The target was a carrier domain-containing protein from Catenulispora.

Target sequence: MEPYQHVLDALRGIIVSSVEELVVDDINPDSDLTGELGIDSLAMFEIADKAQERWSIKISDEDLGRFTTVDSMVTFVQGAADKHGLSAVTEAL

Starting minibinder: SNYMSESARRYSIYRKAHDMLDDLENNGVSVEAYADVLTADELERIMPAFSPEQREVIQRAIDILRA

Predicted starting complex, target first:
Amino acid sequence: MEPYQHVLDALRGIIVSSVEELVVDDINPDSDLTGELGIDSLAMFEIADKAQERWSIKISDEDLGRFTTVDSMVTFVQGAADKHGLSAVTEAL
Amino acid sequence: SNYMSESARRYSIYRKAHDMLDDLENNGVSVEAYADVLTADELERIMPAFSPEQREVIQRAIDILRA
Repeated sequence: MEPYQHVLDALRGIIVSSVEELVVDDINPDSDLTGELGIDSLAMFEIADKAQERWSIKISDEDLGRFTTVDSMVTFVQGAADKHGLSAVTEAL
Repeated sequence: SNYMSESARRYSIYRKAHDMLDDLENNGVSVEAYADVLTADELERIMPAFSPEQREVIQRAIDILRA
């Protein structure tokens, strides 16, 4: 499983690349994605699309609707990447 | 590329829905203005990703487009 902090830091980079007004220091685990960070459904799709490429995971429309805090997104990516990415790396050894 | 990926198609739907919601709220534009560029089925597909308040607006738009 990729460490929580590594996923968090990567997601911070993705979020600031998609939302011009935000900087990394604004983005914390308990930050509300829509209410505090102002991430609407279009921006959320852009962030998720980049996360799908970064971790080779699938994020459905229903999954997008369930993301509330930054933590909820980090834990989703961490769990989904563990199923798809970590096994592939282990096999390559 | 001449061929759109599924991700690019989903993005286009999200962008059009975002623009429709903004126009309905802020610019006095009716749902019918989007009838040539958005379908009820497309809106229904992406509705789960929107807030409860936005889903109510999207549902009304679906009803109009299907009427």

All structures and outcomes here were computed rather than measured, with each swap's effect inferred from a predicted complex.

## Design 1: S7R and A49V

The binder was modeled with S7R and A49V, which appeared to leave binding about the same. On helix 1, S7 had hydrogen-bonded to target D49, and arginine made that a salt bridge. On helix 3, A49 had a backbone hydrogen bond to target S41 and rested against target L64. Valine packed against target S41, M44 and L64, but the hydrogen bond disappeared, as did the contact between binder P48 and target E62. Gains and losses may have canceled, and the starting sequence remained the incumbent.

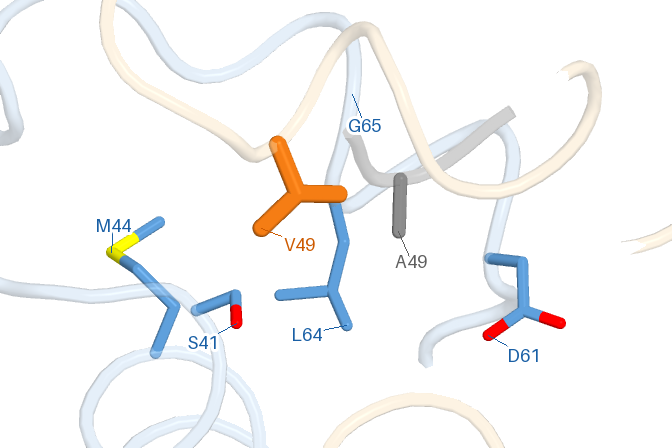
A49V near target S41, M44 and L64, with the old side chain gray, the new one orange and target residues blue. Dashes in these pictures mark polar contacts in a single prediction; only those that persist from model to model count as bonds in the text.

## Design 2: H18S and A49F

The H18S/A49F variant's predicted affinity sank far below the incumbent's. H18, on helix 1, had hydrogen-bonded to target D40 and leaned on target L42. Serine was probably too short to do both, while phenylalanine may have crowded the alanine's spot beside target S41 and L64. The variant could not be placed reliably, so both explanations are inferences.

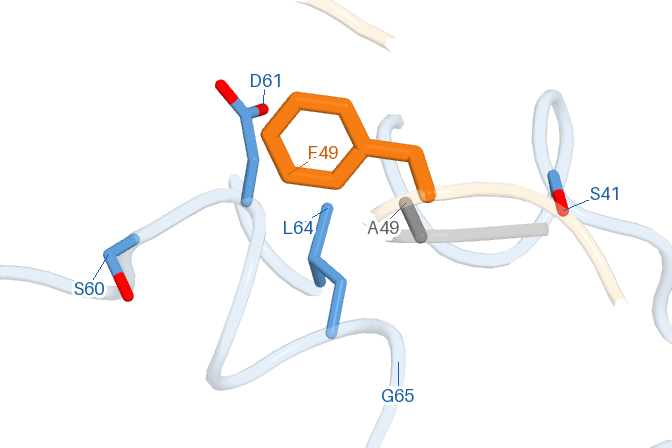
A49F overlaid on the incumbent's pose, beside target S41, D61 and L64.

## Design 3: R15I and R45H

Under R15I and R45H, computed affinity moved sharply downward, and no dependable binding arrangement emerged. Binder R15, on helix 1, had lain against target L42, while binder R45, on helix 3, only grazed target D61. Those modest contacts hardly explained the drop, though removing two positive charges facing an acidic surface could have mattered.

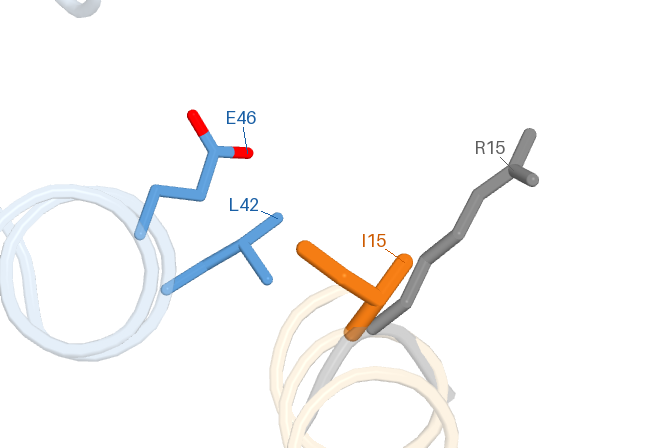
R15I superimposed on the incumbent's pose, with target L42 and E46.

## Design 4: Y11N and A49E

Consider Y11N with A49E, which greatly worsened predicted binding and left the pose uncertain. Y11, on helix 1, had covered target L42, F45 and E46 and hydrogen-bonded to that glutamate. Asparagine offered much less packing surface, and A49E brought a negative charge to a position facing the hydrophobic target L64. Either could have been responsible.

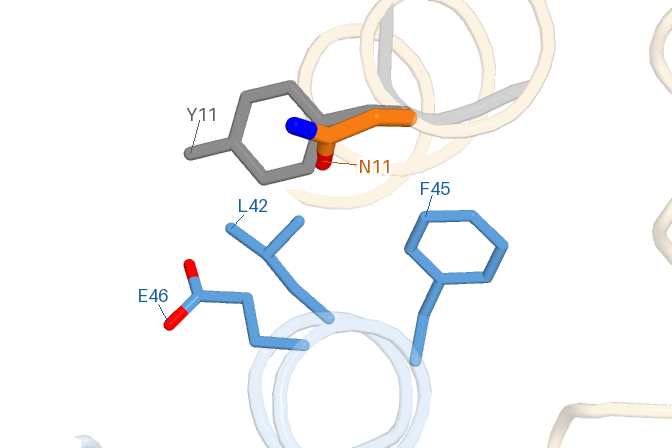
Y11N laid over the incumbent's pose, facing target L42, F45 and E46.

## Design 5: Y11H and Q54E

Modeled here were Y11H and Q54E, and they appeared to enhance binding greatly. Histidine gave up the tyrosine's packing against target L42 but kept its contacts with target F45 and E46, including the hydrogen bond. Next door, binder R10 gained a hydrogen bond to the backbone of target I59, so perhaps the smaller ring let helix 1 settle better. Binder position 54, on helix 4, only brushed target S41 before and after. Neither swap was tested alone, and both were carried forward in the new incumbent.

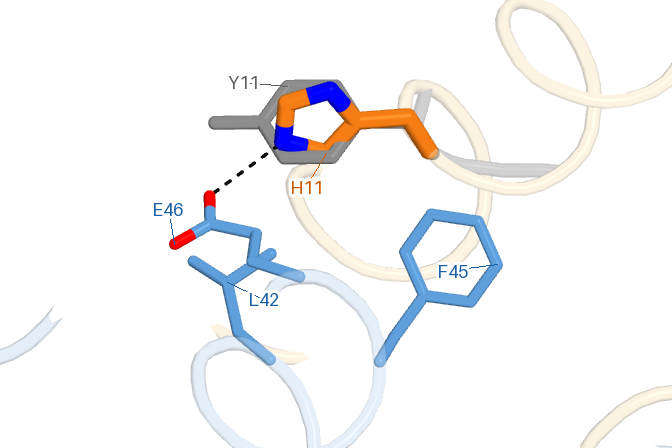
Y11H against target L42, F45 and E46.

## Design 6: Y14F and A49I

With Y14F and A49I, expected affinity fell well below the incumbent's. Y14, on helix 1, had nestled against target F45, D61 and L64 and hydrogen-bonded to the aspartate. Phenylalanine lacked the hydroxyl for that bond, and a branched isoleucine may have disturbed the backbone bond from binder position 49 to target S41. There was no trustworthy structure to check either idea against.

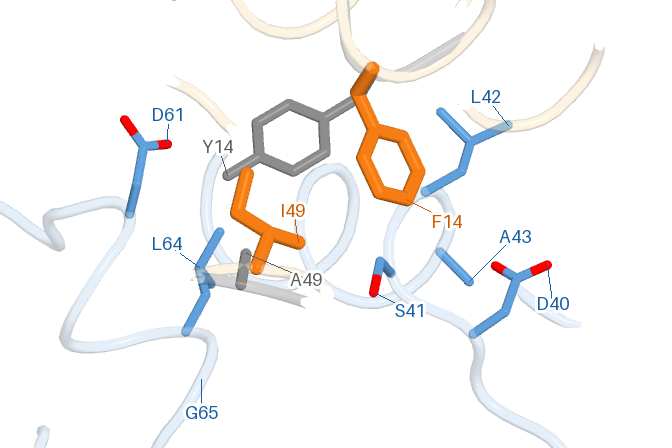
Y14F and A49I overlaid on the incumbent's pose, among target S41, L42, D61 and L64.

## Design 7: Y14F and P48S

Under Y14F and P48S, predicted affinity dropped steeply, and the binder's placement became unclear. The hydroxyl that bonded to target D61 was again missing, this time along with the helix 3 proline that sat against target E62. Two losses sharing Y14F suggested that the hydroxyl mattered, although each had a second plausible cause.

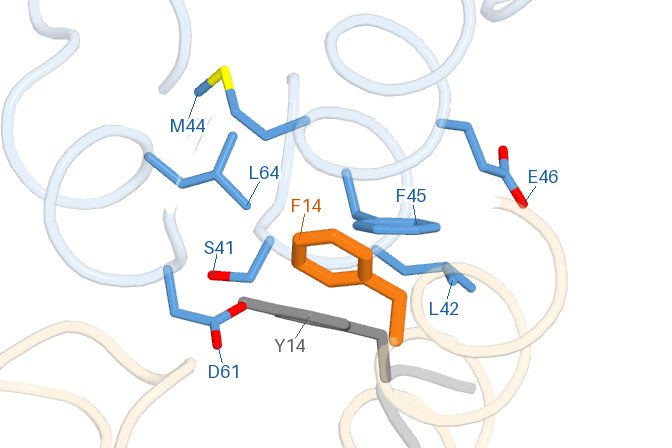
Y14F mapped onto the incumbent's pose, near target F45, D61 and L64.

## Design 8: H11L and A49L

Take H11L with A49L, which made modeled binding much worse and yielded no reliable complex. Leucine could not reproduce the hydrogen bond from binder H11 to target E46. At binder position 49, it may also have been too large to let the backbone stay close to target S41.

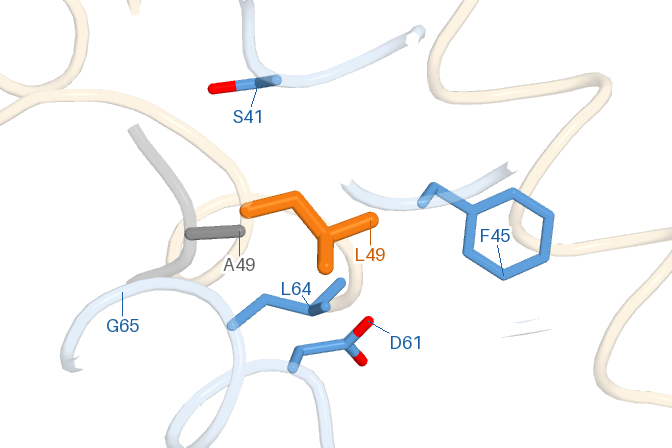
A49L superimposed on the incumbent's pose, beside target S41, L64 and G65.

## Design 9: P48D and I64L

The swaps modeled were P48D and I64L, and they appeared to impair binding severely. Binder I64, on helix 4, had made no consistent contact, whereas binder P48 had rested on target E62. An aspartate so near target D61 and E62 would probably be repelled, making it the likelier cause, but the variant's pose was too uncertain to confirm that.

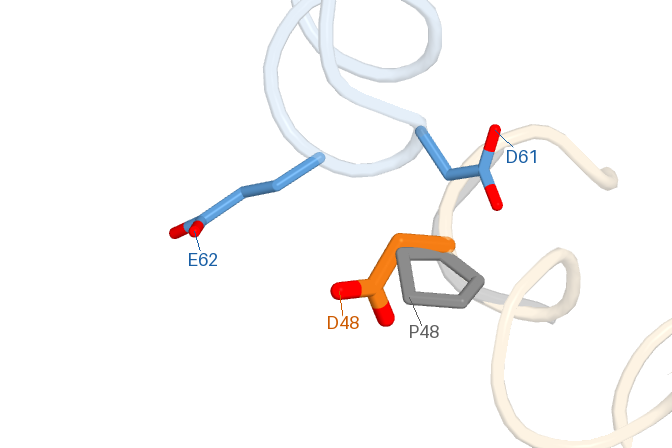
P48D with target D61 and E62.

## Design 10: R45N and A49V

The R45N/A49V variant's computed affinity landed far beneath the incumbent's, without a convincing pose. Valine had been tolerated in design 1, although it came with S7R there and lacked the backbone bond to target S41. Here it accompanied the loss of a positive charge near target D61. That cast some suspicion on R45N, even though the arginine's contact had been slight.

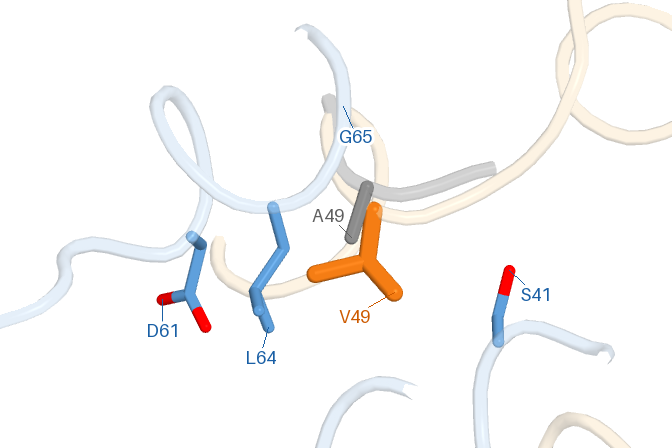
A49V laid over the incumbent's pose, near target S41, D61 and L64.

## Design 11: R10Y and R45Q

Under R10Y and R45Q, predicted affinity moved a long way down. Binder R10 had packed against target F45, hydrogen-bonded to the backbone of target I59 and formed a salt bridge with target D61. Tyrosine might have supplied packing but no charge, and R45Q removed another arginine near the same aspartate. The new contacts could not be assigned with confidence.

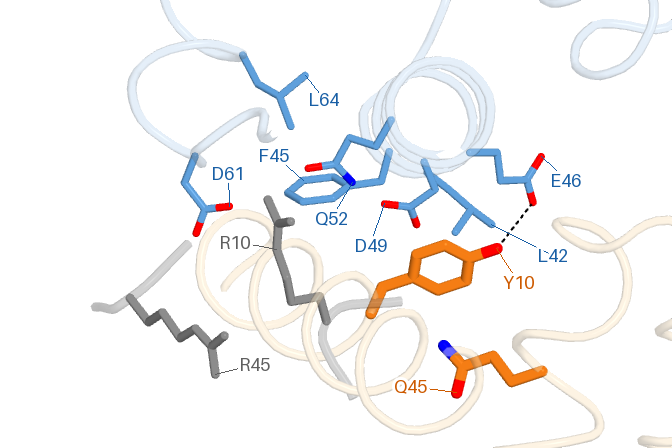
R10Y and R45Q with target F45, D49, Q52 and D61.

## Design 12: A49K and F50S

Consider A49K with F50S, which badly weakened predicted binding and left the arrangement unresolved. Both binder positions had met target S41, A49 through its backbone and F50 by packing from the loop after helix 3. A long, charged lysine probably suited the spot beside target L64 poorly, and serine offered little to replace an aromatic ring.

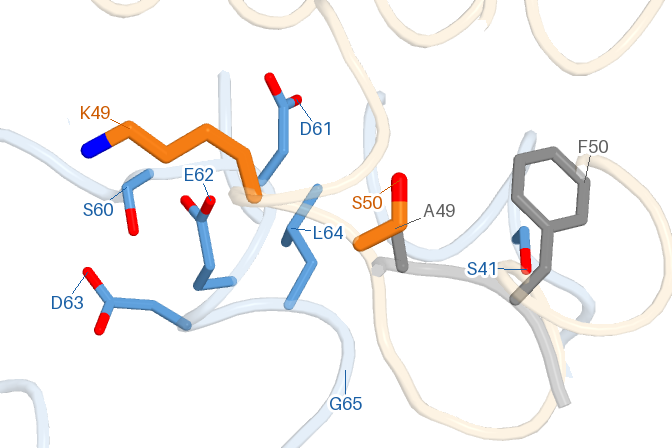
A49K and F50S overlaid on the incumbent's pose, around target S41, D61, E62 and L64.

## Design 13: R15M and F50L

Modeling R15M with F50L suggested a large loss of binding, with no well-defined pose. In the incumbent, binder R15 only skimmed target L42 and E46, so its value may have been longer-range attraction, which neutral methionine lacked. F50L kept the loop position hydrophobic but removed the flat ring against target S41.

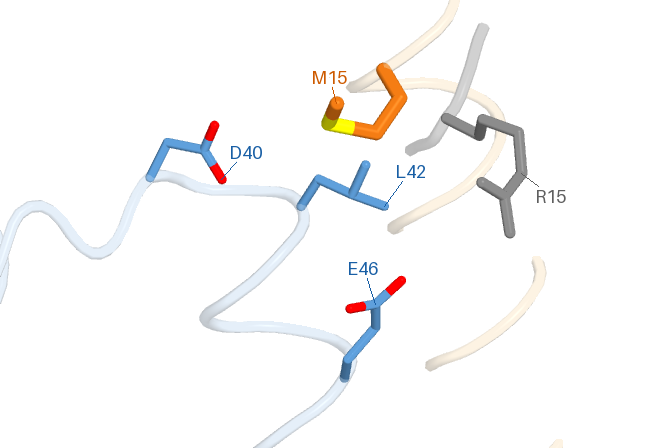
R15M mapped onto the incumbent's pose, near target D40, L42 and E46.

## Design 14: M47K and F50Y

The M47K/F50Y variant's predicted affinity rose above the incumbent's. Tyrosine packed against target S41 as phenylalanine had, and binder position 47, on helix 3, made no lasting contact as either methionine or lysine. The new interaction was elsewhere, a salt bridge from binder R15 to target E46. Extra positive charge may have suited the acidic target, but the contacts at the swapped positions did not explain the gain. Both swaps were kept, making this the incumbent.

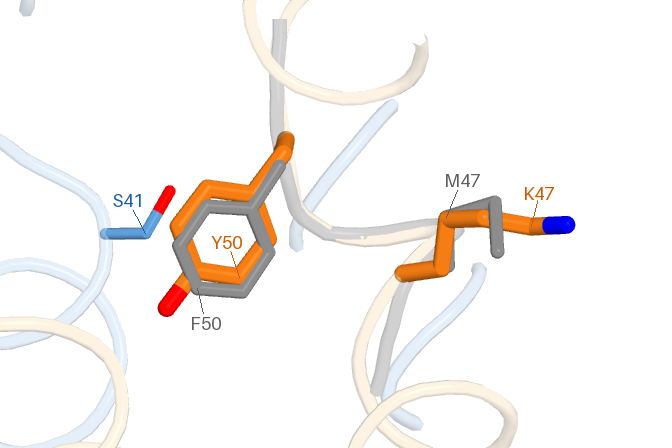
F50Y and M47K, shown with target S41.

## Design 15: A49L and E54S

Under A49L and E54S, modeled affinity fell heavily, and the binder could not be positioned with any certainty. Binder E54 had only a glancing contact with target S41, while binder A49 held the backbone hydrogen bond to it. As in design 8, crowding by leucine seemed plausible, though a contribution from E54S could not be excluded.

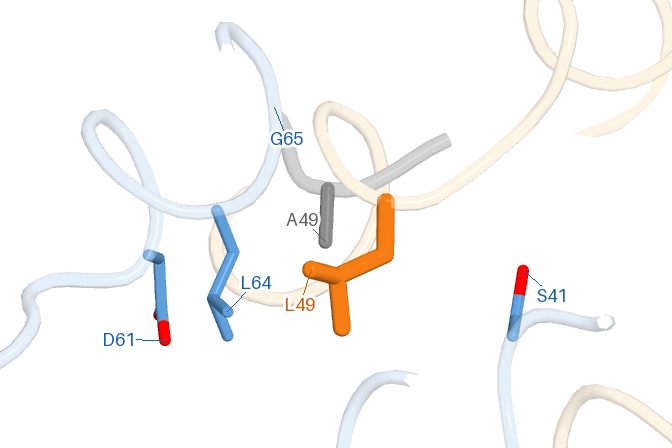
A49L beside target S41, D61, L64 and G65.

## Design 16: Y14A and P48S

Take Y14A with P48S, which left predicted binding far poorer. By now binder Y14 lay at the center of the interface, touching target S41, L42, F45, D61 and L64 and hydrogen-bonding to the aspartate. Alanine presumably left a hollow there, while P48S removed the ring against target E62. No credible pose was found.

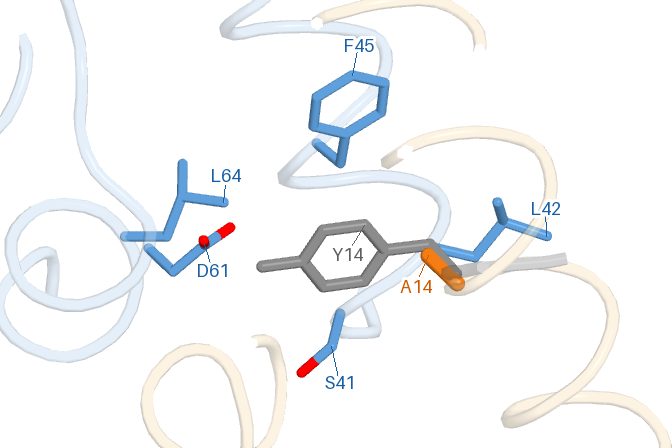
Y14A superimposed on the incumbent's pose, among target S41, L42, F45, D61 and L64.

## Design 17: R45I and E54Q

In this case R45I and E54Q were modeled, and they appeared to impair binding greatly. In the incumbent, binder R45 formed a salt bridge with target D61, which isoleucine scarcely reached. Returning binder position 54 to glutamine lost its faint contact with target S41.

The effects spread to helix 1. Binder H11 gained packing against target L42, but binder R10 lost its bond to target I59, binder Y14 its packing against target L64, and binder R15 its salt bridge with target E46. The replaced arginine may have helped hold the binder in register, although E54Q also undid part of design 5.

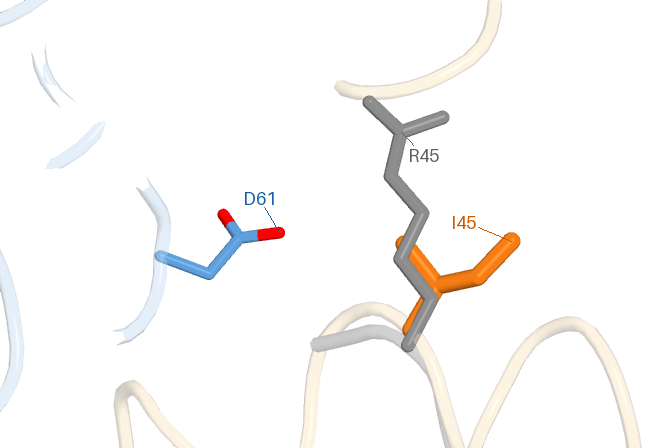
R45I next to target D61.

## Design 18: H11L and Y50F

With H11L and Y50F, expected affinity sank far below the incumbent's. Leucine still touched target F45 but lost both the packing and the hydrogen bond with target E46, and binder Y14 lost contact with target L42. Phenylalanine retained the loop's contact with target S41. This pointed toward a need for a polar partner for target E46, though Y50F also reversed part of design 14.

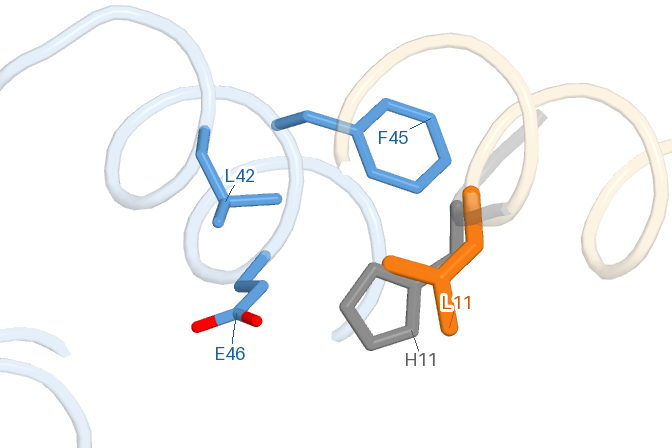
H11L facing target L42, F45 and E46.

## Design 19: H11L and A49Q

Under H11L and A49Q, computed affinity moved sharply downward, leaving the geometry in doubt. Leucine again removed the side chain that hydrogen-bonded to target E46, and glutamine put a longer, polar group where alanine had met target L64. Both probably fitted poorly, and neither was kept.

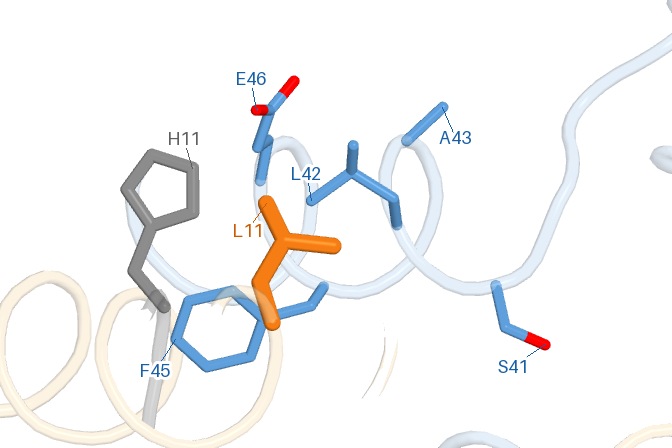
H11L laid over the incumbent's pose, near target L42, F45 and E46.

## What this target wants from a binder

The best overall was design 14, which carried Y11H, M47K, F50Y and Q54E. It had a confidently modeled interface and was predicted to bind far better than the start.

Final sequence: SNYMSESARRHSIYRKAHDMLDDLENNGVSVEAYADVLTADELERIKPAYSPEEREVIQRAIDILRA

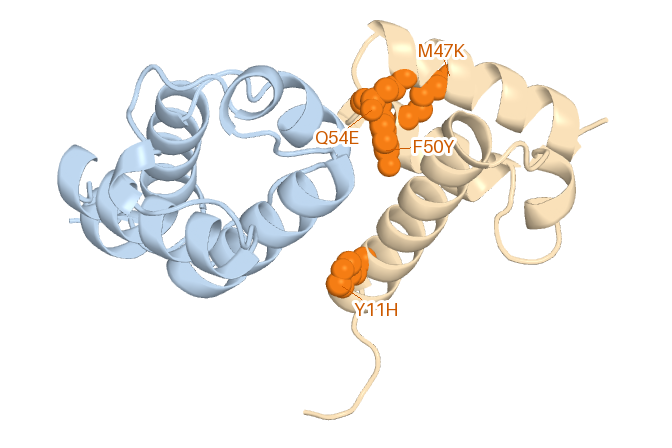
The whole final complex, with the target pale blue, the binder pale orange and side chains that differ from the start as orange spheres.

The predictions favored a binder that covered the target's hydrophobic L42, F45 and L64 while pairing with the acidic residues around them. Every swap came in a pair, so the preferences at single positions remain inferences.

Helix 1 carried most of the interface. The favored binder had tyrosine at 14 for central packing and a hydrogen bond to target D61, and arginine at 10 to reach target F45, I59 and D61. At 11 it had histidine, a compact ring able to bond to target E46. Binder S7, R15 and H18 supplied polar partners for target D49, E46 and D40, respectively.

On helix 3 and the following loop, the models preferred arginine at binder position 45 for target D61, proline at 48 against target E62, a small alanine at 49 by target S41 and L64, and an aromatic ring at 50. Binder K47 and E54 arrived with improvements but had no clear contact role.

The predictions argued against removing interface arginines, trimming binder Y14 or H18, putting leucine or asparagine at 11, or placing acids at 48 and 49. Enlarging binder A49 never came with a gain: valine broke even once, and every other attempt accompanied a large predicted loss.